Interviewer: How does a small protein grip a helical surface where leucines and valines lie among charged and polar side chains? That is the problem here for a 71-residue minibinder and its target, a spectrin alpha chain-like protein from Panagrolaimus sp. ES5, possibly a single domain of it.

The target sequence: NLKRQQALEIEVKANEPRINAIRVHLTKLRHSSGSNKALEQKAEGVLHNWDQLLSVSRQLALALDEARDLFEFNQAVERVYVWVREKNLLLNANDMGNDLEHCQALLDRLTGKHADQSVDEQTILNVNKLGQKLIKHGSDSSKEVQTKLNELNEAWSMIRGRMDAYKHELEAALAVHRFNRD

The starting binder: ERDRSEKSARRAYRRLKLRLKVLLAKFNIQLFDLEPELGGDGDDSHDVDDFREAMKRALEYLAREMAEEEE

Modelled complex:
Amino acid sequence: NLKRQQALEIEVKANEPRINAIRVHLTKLRHSSGSNKALEQKAEGVLHNWDQLLSVSRQLALALDEARDLFEFNQAVERVYVWVREKNLLLNANDMGNDLEHCQALLDRLTGKHADQSVDEQTILNVNKLGQKLIKHGSDSSKEVQTKLNELNEAWSMIRGRMDAYKHELEAALAVHRFNRD
Amino acid sequence: ERDRSEKSARRAYRRLKLRLKVLLAKFNIQLFDLEPELGGDGDDSHDVDDFREAMKRALEYLAREMAEEEE
Repeated sequence: NLKRQQALEIEVKANEPRINAIRVHLTKLRHSSGSNKALEQKAEGVLHNWDQLLSVSRQLALALDEARDLFEFNQAVERVYVWVREKNLLLNANDMGNDLEHCQALLDRLTGKHADQSVDEQTILNVNKLGQKLIKHGSDSSKEVQTKLNELNEAWSMIRGRMDAYKHELEAALAVHRFNRD
Repeated sequence: ERDRSEKSARRAYRRLKLRLKVLLAKFNIQLFDLEPELGGDGDDSHDVDDFREAMKRALEYLAREMAEEEE
């Protein structure tokens, strides 16, 4: 869609030299006090509609770009919330492990190579960057985007804090299990 | 309900798209008024590229008519 709109703009603009020639001729005809007002009015109408066509085409390209960015932003926000919900479910189970091996497995799942890192700090930074771009444009959606960013950043801070606390509790439980084995 | 801003943006996009279609139609009508033989003289093509060439020819025709009036 965006590429299709950009191609249209290029094709329309390819006629700009011919439009410019008409502008020059119109200026000359007006100064010569010509008797051909019908031709002047036709040229004026063509130039007016050309200017409107360019203006609306540019506005449409910008609106399409903003609509795509807004869609991508909302999708990214939804992905983060799905991830956060899944982590909260894991944490709500409050599983500290029954023995050394269980506790180690829980800790490995939380912090190891098998940890779910589909959402990380870079993800949050990217969502904030896209949101700020949308806000900078000053569209009707700016306040809603700002609200979503504020809520997202708060949810991220909270889940990161909860996961860190759980990690420390698991590490403490692991230390106790090791001591008891020994 | 969570996509209210997306719905608003989509409506704005549709309004602009409709406005563009109306302007293209009006502009094409004006082009036919300028060149009486725009679609008839050897122009049997059904191709969208032929519309682009028709615009070029009509604008050049108008420029030539205006230049002739200046002499």

Designer: It has to cover the greasy patches while accommodating the polar groups beside them, and it lays two helices against the target to do so. Every structure and outcome here is computed, with no measured affinity behind it.

Interviewer: What happens to affinity when the binder's glutamate 35 is changed to tyrosine?

Designer: Predicted affinity rises. Position 35 sits in a loop, and neither side chain keeps in touch with the target. The binder's Arg52 gains a salt bridge to the target's Glu11, but the contacts don't explain how. This variant becomes the best design so far.

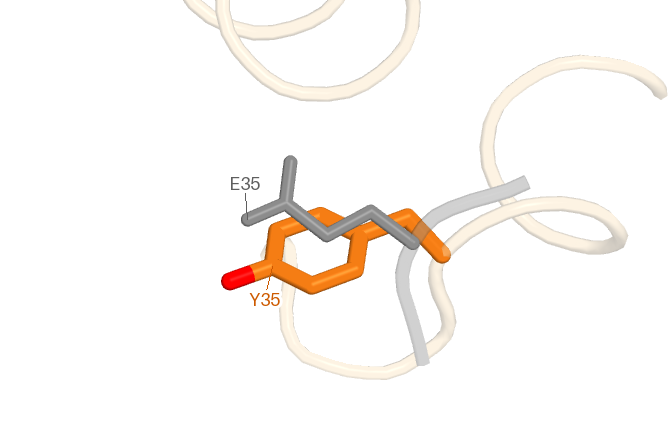
Glutamate 35 to tyrosine, with the old side chain gray and the new one orange; target residues, blue in these close-ups, are too distant to appear. Only one of the repeated predictions is pictured each time, with dashes for its possible hydrogen bonds; the text follows the consensus of the predictions, so the two can differ.

Interviewer: With Tyr35 kept, how do leucine 16 to aspartate and glutamine 30 to arginine together alter the interaction?

Designer: The modelled interaction is greatly diminished, with no reliable bound arrangement. In the first helix, Leu16 lies against the target's Gln59 and Leu60, while Gln30 touches its Val46 and hydrogen-bonds to its Asn49. A charge beside either greasy patch could be costly, but I can't separate the substitutions.

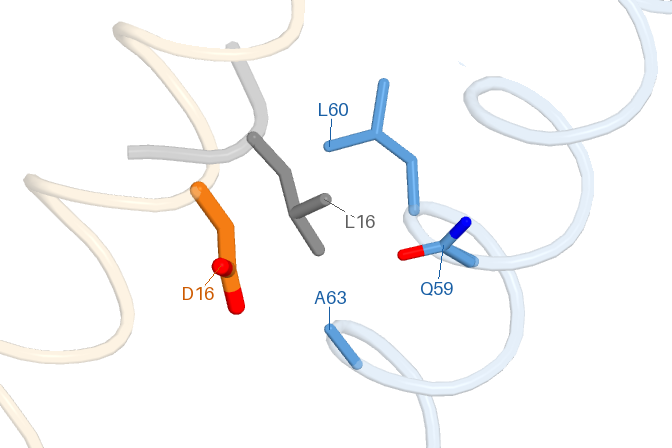
Leucine 16 to aspartate, overlaid on the earlier design's pose, with the target's Gln59, Leu60 and Ala63.

Interviewer: Would the binder hold on more firmly with arginine 2 to glutamine and methionine 66 to phenylalanine?

Designer: No, far less firmly, by prediction, and its placement becomes uncertain. Arg2, in a loop, hydrogen-bonds to the target's Asn74 through a backbone group. Met66, in the second helix, nestles among the target's Ile22, His25, Leu26, Leu29, Leu39 and Ala43. A rigid ring may not fit where flexible methionine does, though either substitution could be responsible.

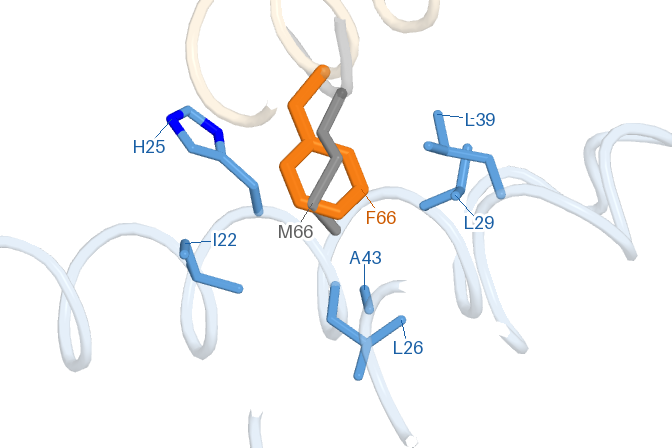
Methionine 66 to phenylalanine among the target's Ile22, His25, Leu26, Leu29, Leu39 and Ala43.

Interviewer: What does phenylalanine 27 to leucine do to affinity?

Designer: Computed affinity falls sharply. Phe27, in the first helix, rests against the target's Val46, Asn49 and Trp50, and with leucine no convincing complex emerges. The smaller side chain probably fills that space less well in this design.

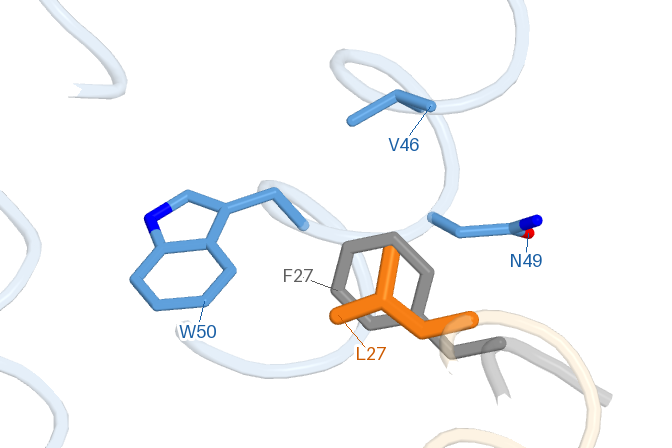
Phenylalanine 27 to leucine beside the target's Val46, Asn49 and Trp50.

Interviewer: How does glutamine 30 to alanine affect the interaction?

Designer: It is predicted to be diminished. Alanine cannot make glutamine's hydrogen bond to the target's Asn49, and only grazes that residue and Val46. The binder settles differently, bringing its Lys17 against the target's Leu8 and Leu60 but losing the salt bridge from Arg52. I infer that glutamine helps set the binder's position.

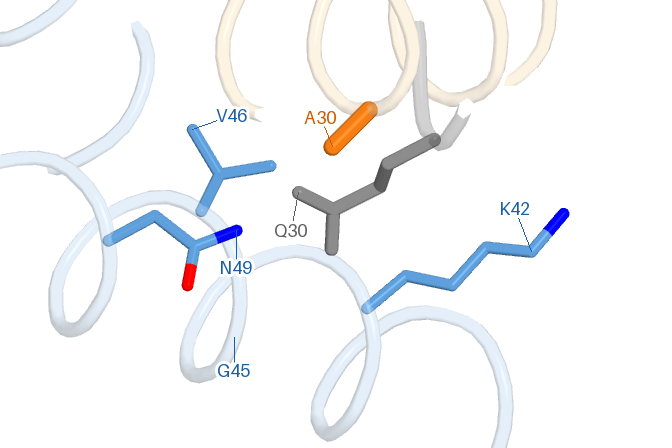
Glutamine 30 to alanine near the target's Lys42, Gly45, Val46 and Asn49.

Interviewer: Would methionine 66 to lysine give a firmer hold?

Designer: No, the expected hold is weaker. Lysine keeps none of methionine's contacts, plausibly because burying a charge in that largely hydrophobic pocket is expensive. The binder moves, its Phe27 picking up the target's Ile19 and losing Asn49.

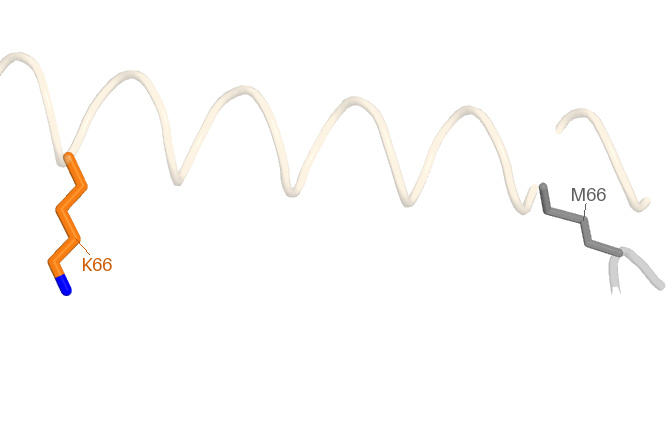
Methionine 66 to lysine, with the old binder overlaid on the new pose and no target residue near enough to draw.

Interviewer: And affinity with glutamate 69 to methionine?

Designer: It falls a long way in the prediction. Glu69, in the second helix, touches the target's Leu29 and Leu39 and hydrogen-bonds to Asn36 in a target loop. Methionine still reaches Asn36 and Leu39, but loses the hydrogen bond and Leu29. A new salt bridge from the binder's Asp3 to the target's Lys148 doesn't compensate. This spot seems to suit a polar tip.

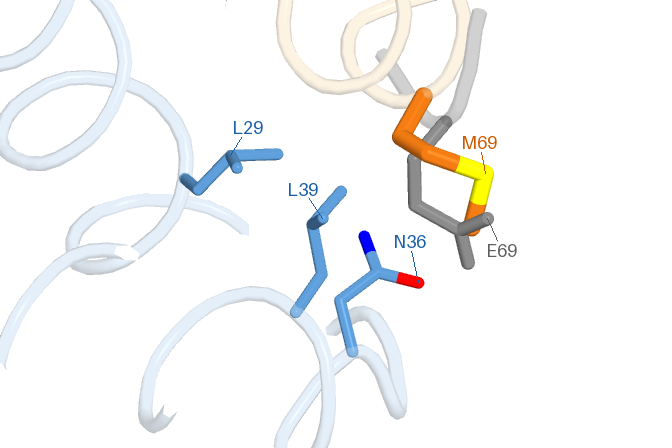
Glutamate 69 to methionine with the target's Leu29, Asn36 and Leu39.

Interviewer: Next door, how does glutamate 70 to arginine change the interaction?

Designer: The computed interaction is severely diminished, leaving no trustworthy placement. Glu70 hydrogen-bonds to the target's His25 and lies against its Lys28 and Leu29. Arginine would put a positive charge near that lysine and could not accept a hydrogen bond as glutamate can, which may explain the loss.

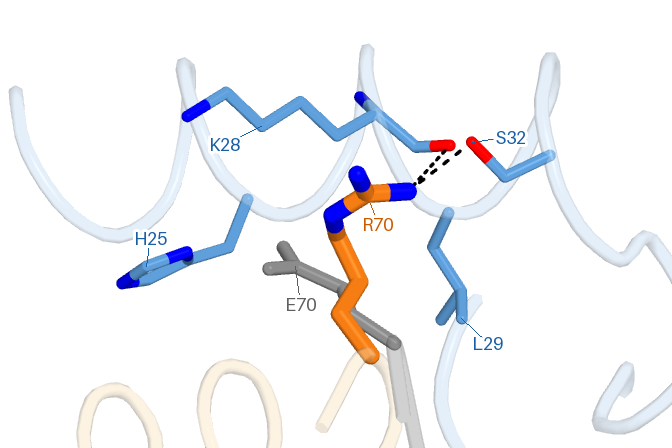
Glutamate 70 to arginine near the target's His25, Lys28, Leu29 and Ser32.

Interviewer: Had the binder carried leucine 23 to isoleucine and glutamate 69 to leucine, would it grip more firmly?

Designer: No, the predicted grip is much weaker, and no dependable complex forms. Leu23, in the first helix, meets the target's Gln52 and Val56, and isoleucine branches closer to the backbone. Leucine at 69 cannot hydrogen-bond to Asn36 through its side chain. That echoes the methionine variant, but doesn't tell us what Ile23 does alone.

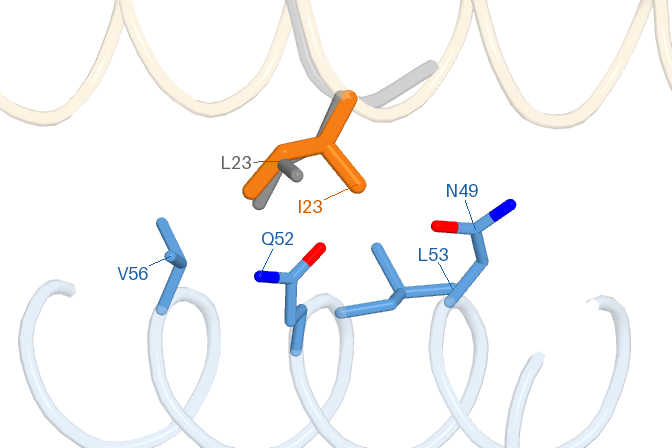
Leucine 23 to isoleucine beside the target's Asn49, Gln52, Leu53 and Val56.

Interviewer: What happens to affinity with leucine 16 to phenylalanine?

Designer: Modelled affinity drops steeply, and the binder has no clear resting place. Both side chains are hydrophobic, so greasiness alone seems insufficient against the target's Gln59 and Leu60. Leucine's size and shape probably matter too.

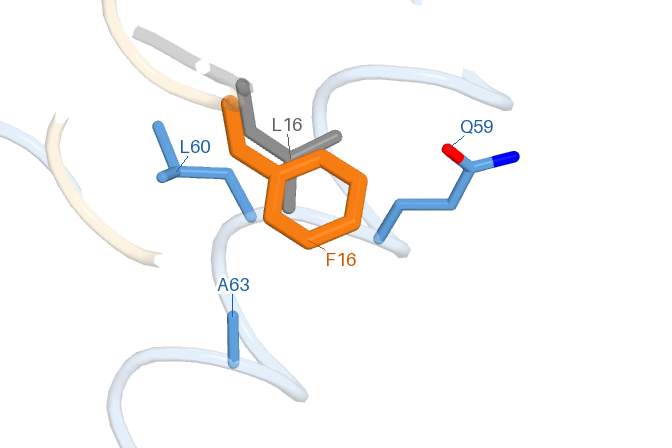
Leucine 16 to phenylalanine with the target's Gln59, Leu60 and Ala63.

Interviewer: How do glutamine 30 to phenylalanine and aspartate 49 to arginine alter the interaction?

Designer: Together they greatly diminish it in the model, which cannot place the binder with any assurance. The binder's Asp49, in the second helix, is near the target's like-charged Glu11, so arginine looks attractive on paper. Phenylalanine, however, gives up the hydrogen bond from Gln30 to the target's Asn49. Their separate effects remain unknown.

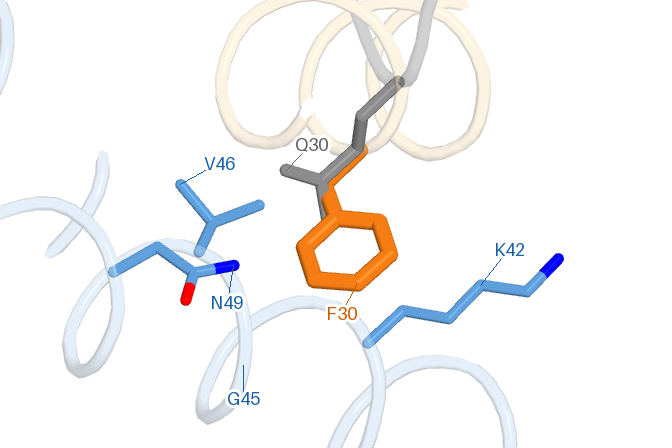
Glutamine 30 to phenylalanine near the target's Lys42, Gly45, Val46 and Asn49.

Interviewer: Would leucine 34 to tyrosine make the binder hold more firmly?

Designer: Yes, more firmly, according to the prediction. Leu34, at the end of the first helix, touches only the target's Lys42, whereas tyrosine also reaches Val46. The binder's Leu62 now meets that lysine too, and its Glu65 forms a salt bridge with it. Contacts with the target's Leu60 and Asn15 are lost elsewhere, but the ring's wider coverage seems to outweigh them. This is now the best design so far.

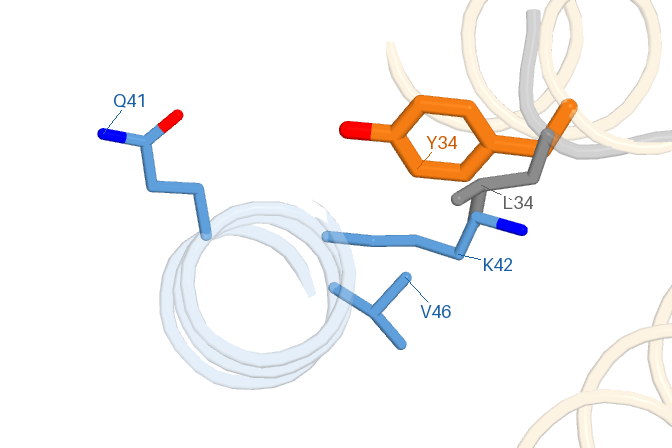
Leucine 34 to tyrosine beside the target's Gln41, Lys42 and Val46.

Interviewer: With Tyr34 and Tyr35 in place, what happens to affinity on combining phenylalanine 27 to leucine with asparagine 28 to glutamine?

Designer: Predicted affinity holds about steady. The binder repositions, with Leu27 keeping the target's Trp50 but trading Val46 and Asn49 for Asn15 and Ile19. Gln28 hydrogen-bonds to the target's Asn15, where Asn28 has no lasting partner, while Tyr34 leaves Val46 and Arg52 loses its salt bridge. So leucine can be tolerated at 27, though whether through Gln28, Tyr34 or both is unclear. The pair isn't kept.

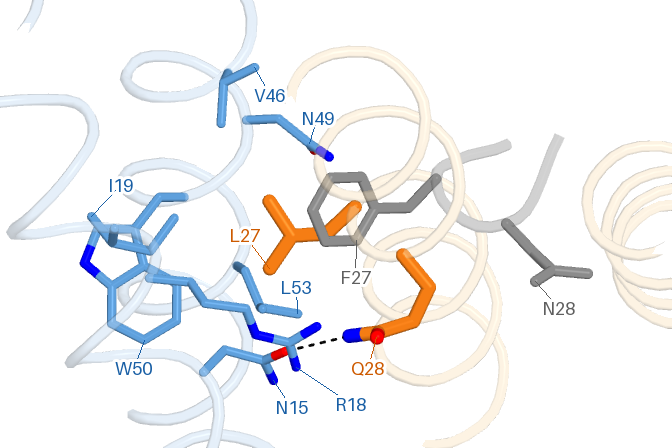
Phenylalanine 27 to leucine and asparagine 28 to glutamine, with target residues including Asn15, Ile19, Val46, Asn49 and Trp50.

Interviewer: How does glutamine 30 to serine change the interaction?

Designer: It is expected to be much diminished, with no credible docking. Serine is polar, but probably too short to cover the target's Val46 and reach Asn49. As with alanine, glutamine's length seems to be missed.

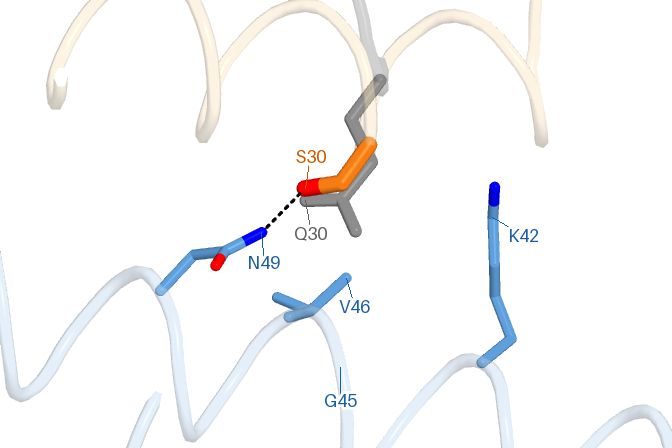
Glutamine 30 to serine near the target's Lys42, Gly45, Val46 and Asn49.

Interviewer: Would phenylalanine 27 to tyrosine tighten the hold?

Designer: No, the computed hold is far looser, and the bound position is unresolved. Tyrosine only adds a hydroxyl, but among the target's Val46, Asn49 and Trp50, that group may lack room or a hydrogen-bonding partner.

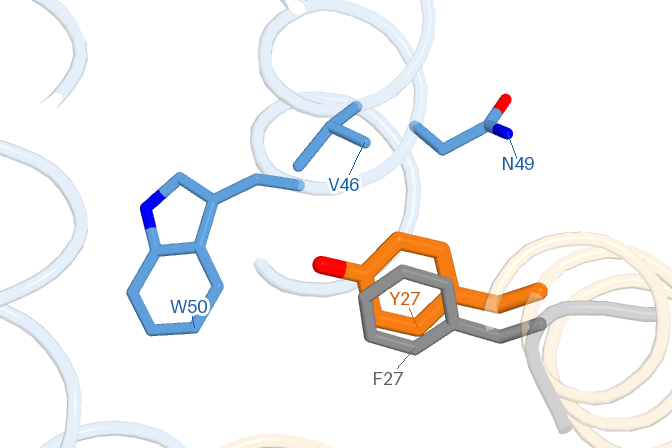
Phenylalanine 27 to tyrosine against the target's Val46, Asn49 and Trp50.

Interviewer: What do arginine 52 to tyrosine and leucine 62 to isoleucine do to affinity?

Designer: Predicted affinity falls heavily, without a well-defined complex. Both sit in the second helix. Tyrosine cannot keep the salt bridge from Arg52 to the target's Glu11, and isoleucine reshapes a side chain fitted among its Ile22, Lys42, Ala43 and Val46. Either could account for the result.

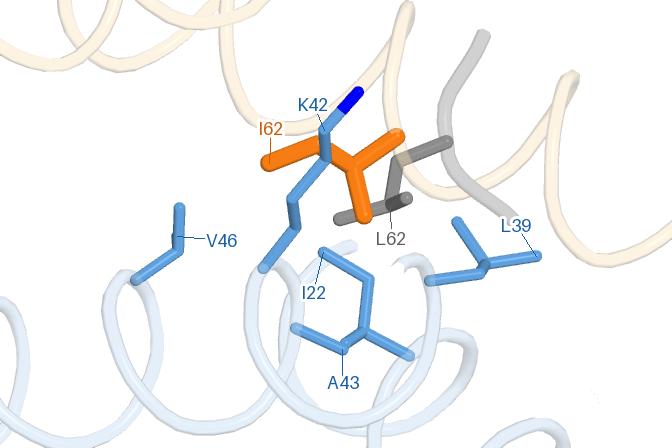
Leucine 62 to isoleucine among the target's Ile22, Leu39, Lys42, Ala43 and Val46.

Interviewer: How is the interaction altered by glutamate 6 to arginine with leucine 59 to serine?

Designer: The modelled interaction is drastically diminished, and no placement stands out. Glu6, early in the first helix, touches the target's Leu70 and Phe71 and hydrogen-bonds to Asn74. Leu59, in the second, covers its Asn15, Arg18, Ile19 and Ile22. Reversing a charge and shrinking a hydrophobic side chain could each hurt, and I can't apportion the loss.

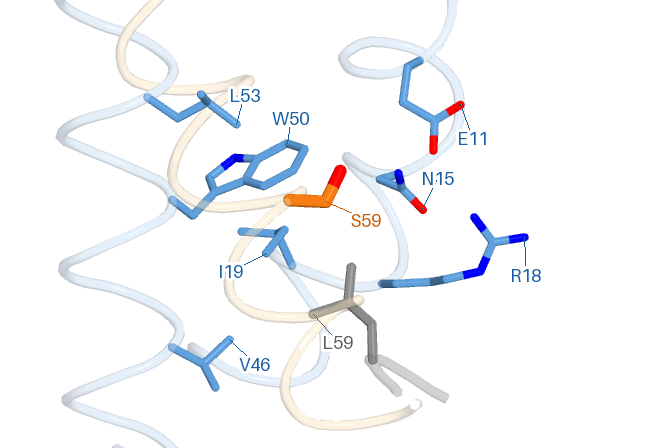
Leucine 59 to serine, overlaid on the earlier design's pose, with target residues including Asn15, Arg18 and Ile19.

Interviewer: Would the binder hold on more firmly with tyrosine 13 to alanine and leucine 38 to valine?

Designer: Yes, it is predicted to hold more firmly. Tyr13, in the first helix, leans on the target's Leu60 and Leu64, whereas alanine only brushes them and Ala63. Position 38, in a loop, stays clear of the target either way. The binder's Lys17 now meets the target's Leu60, and its Leu31 meets Val46. Losing the ring may let the helix seat better, but neither substitution can take sole credit. Both are kept.

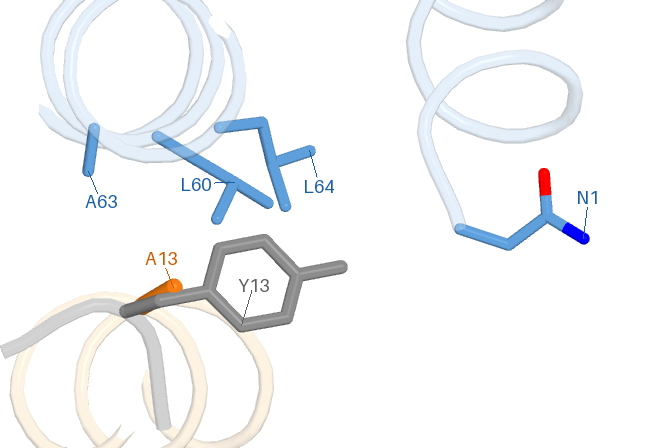
Tyrosine 13 to alanine near the target's Asn1, Leu60, Ala63 and Leu64.

Interviewer: Which design is best overall?

Designer: That one, combining tyrosine 13 to alanine, leucine 34 to tyrosine, glutamate 35 to tyrosine and leucine 38 to valine. It is predicted to bind far better than the start, with a confidently modelled interface.

Its sequence: ERDRSEKSARRAARRLKLRLKVLLAKFNIQLFDYYPEVGGDGDDSHDVDDFREAMKRALEYLAREMAEEEE

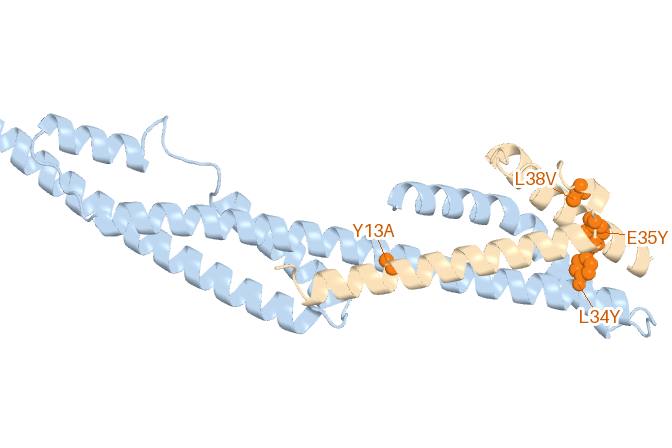
The whole final complex, with the target pale blue, the binder pale orange and the side chains that differ from the start as orange spheres.

Interviewer: So what does this target want from a binder?

Designer: The predictions favor closely fitted hydrophobic side chains along both helices: Leu16 against the target's Leu60, Phe27 against its Val46 and Trp50, and flexible Met66 in the pocket around its Leu26 and Leu39. The binder's Leu20, Leu23, Leu59 and Leu62 extend that surface, though none is varied alone. Tyr34 usefully spans the target's Lys42 and Val46, while position 13 can be small, at least alongside Val38. Tyr35 helps without direct contact.

They also favor long polar side chains with matching partners: Gln30 for the target's Asn49, Glu69 for its Asn36 and Glu70 for its His25. They argue against extra bulk at 16, a hydroxyl on the ring at 27, short side chains at 30, lysine at 66, a greasy replacement at 69 and charge reversal at 70.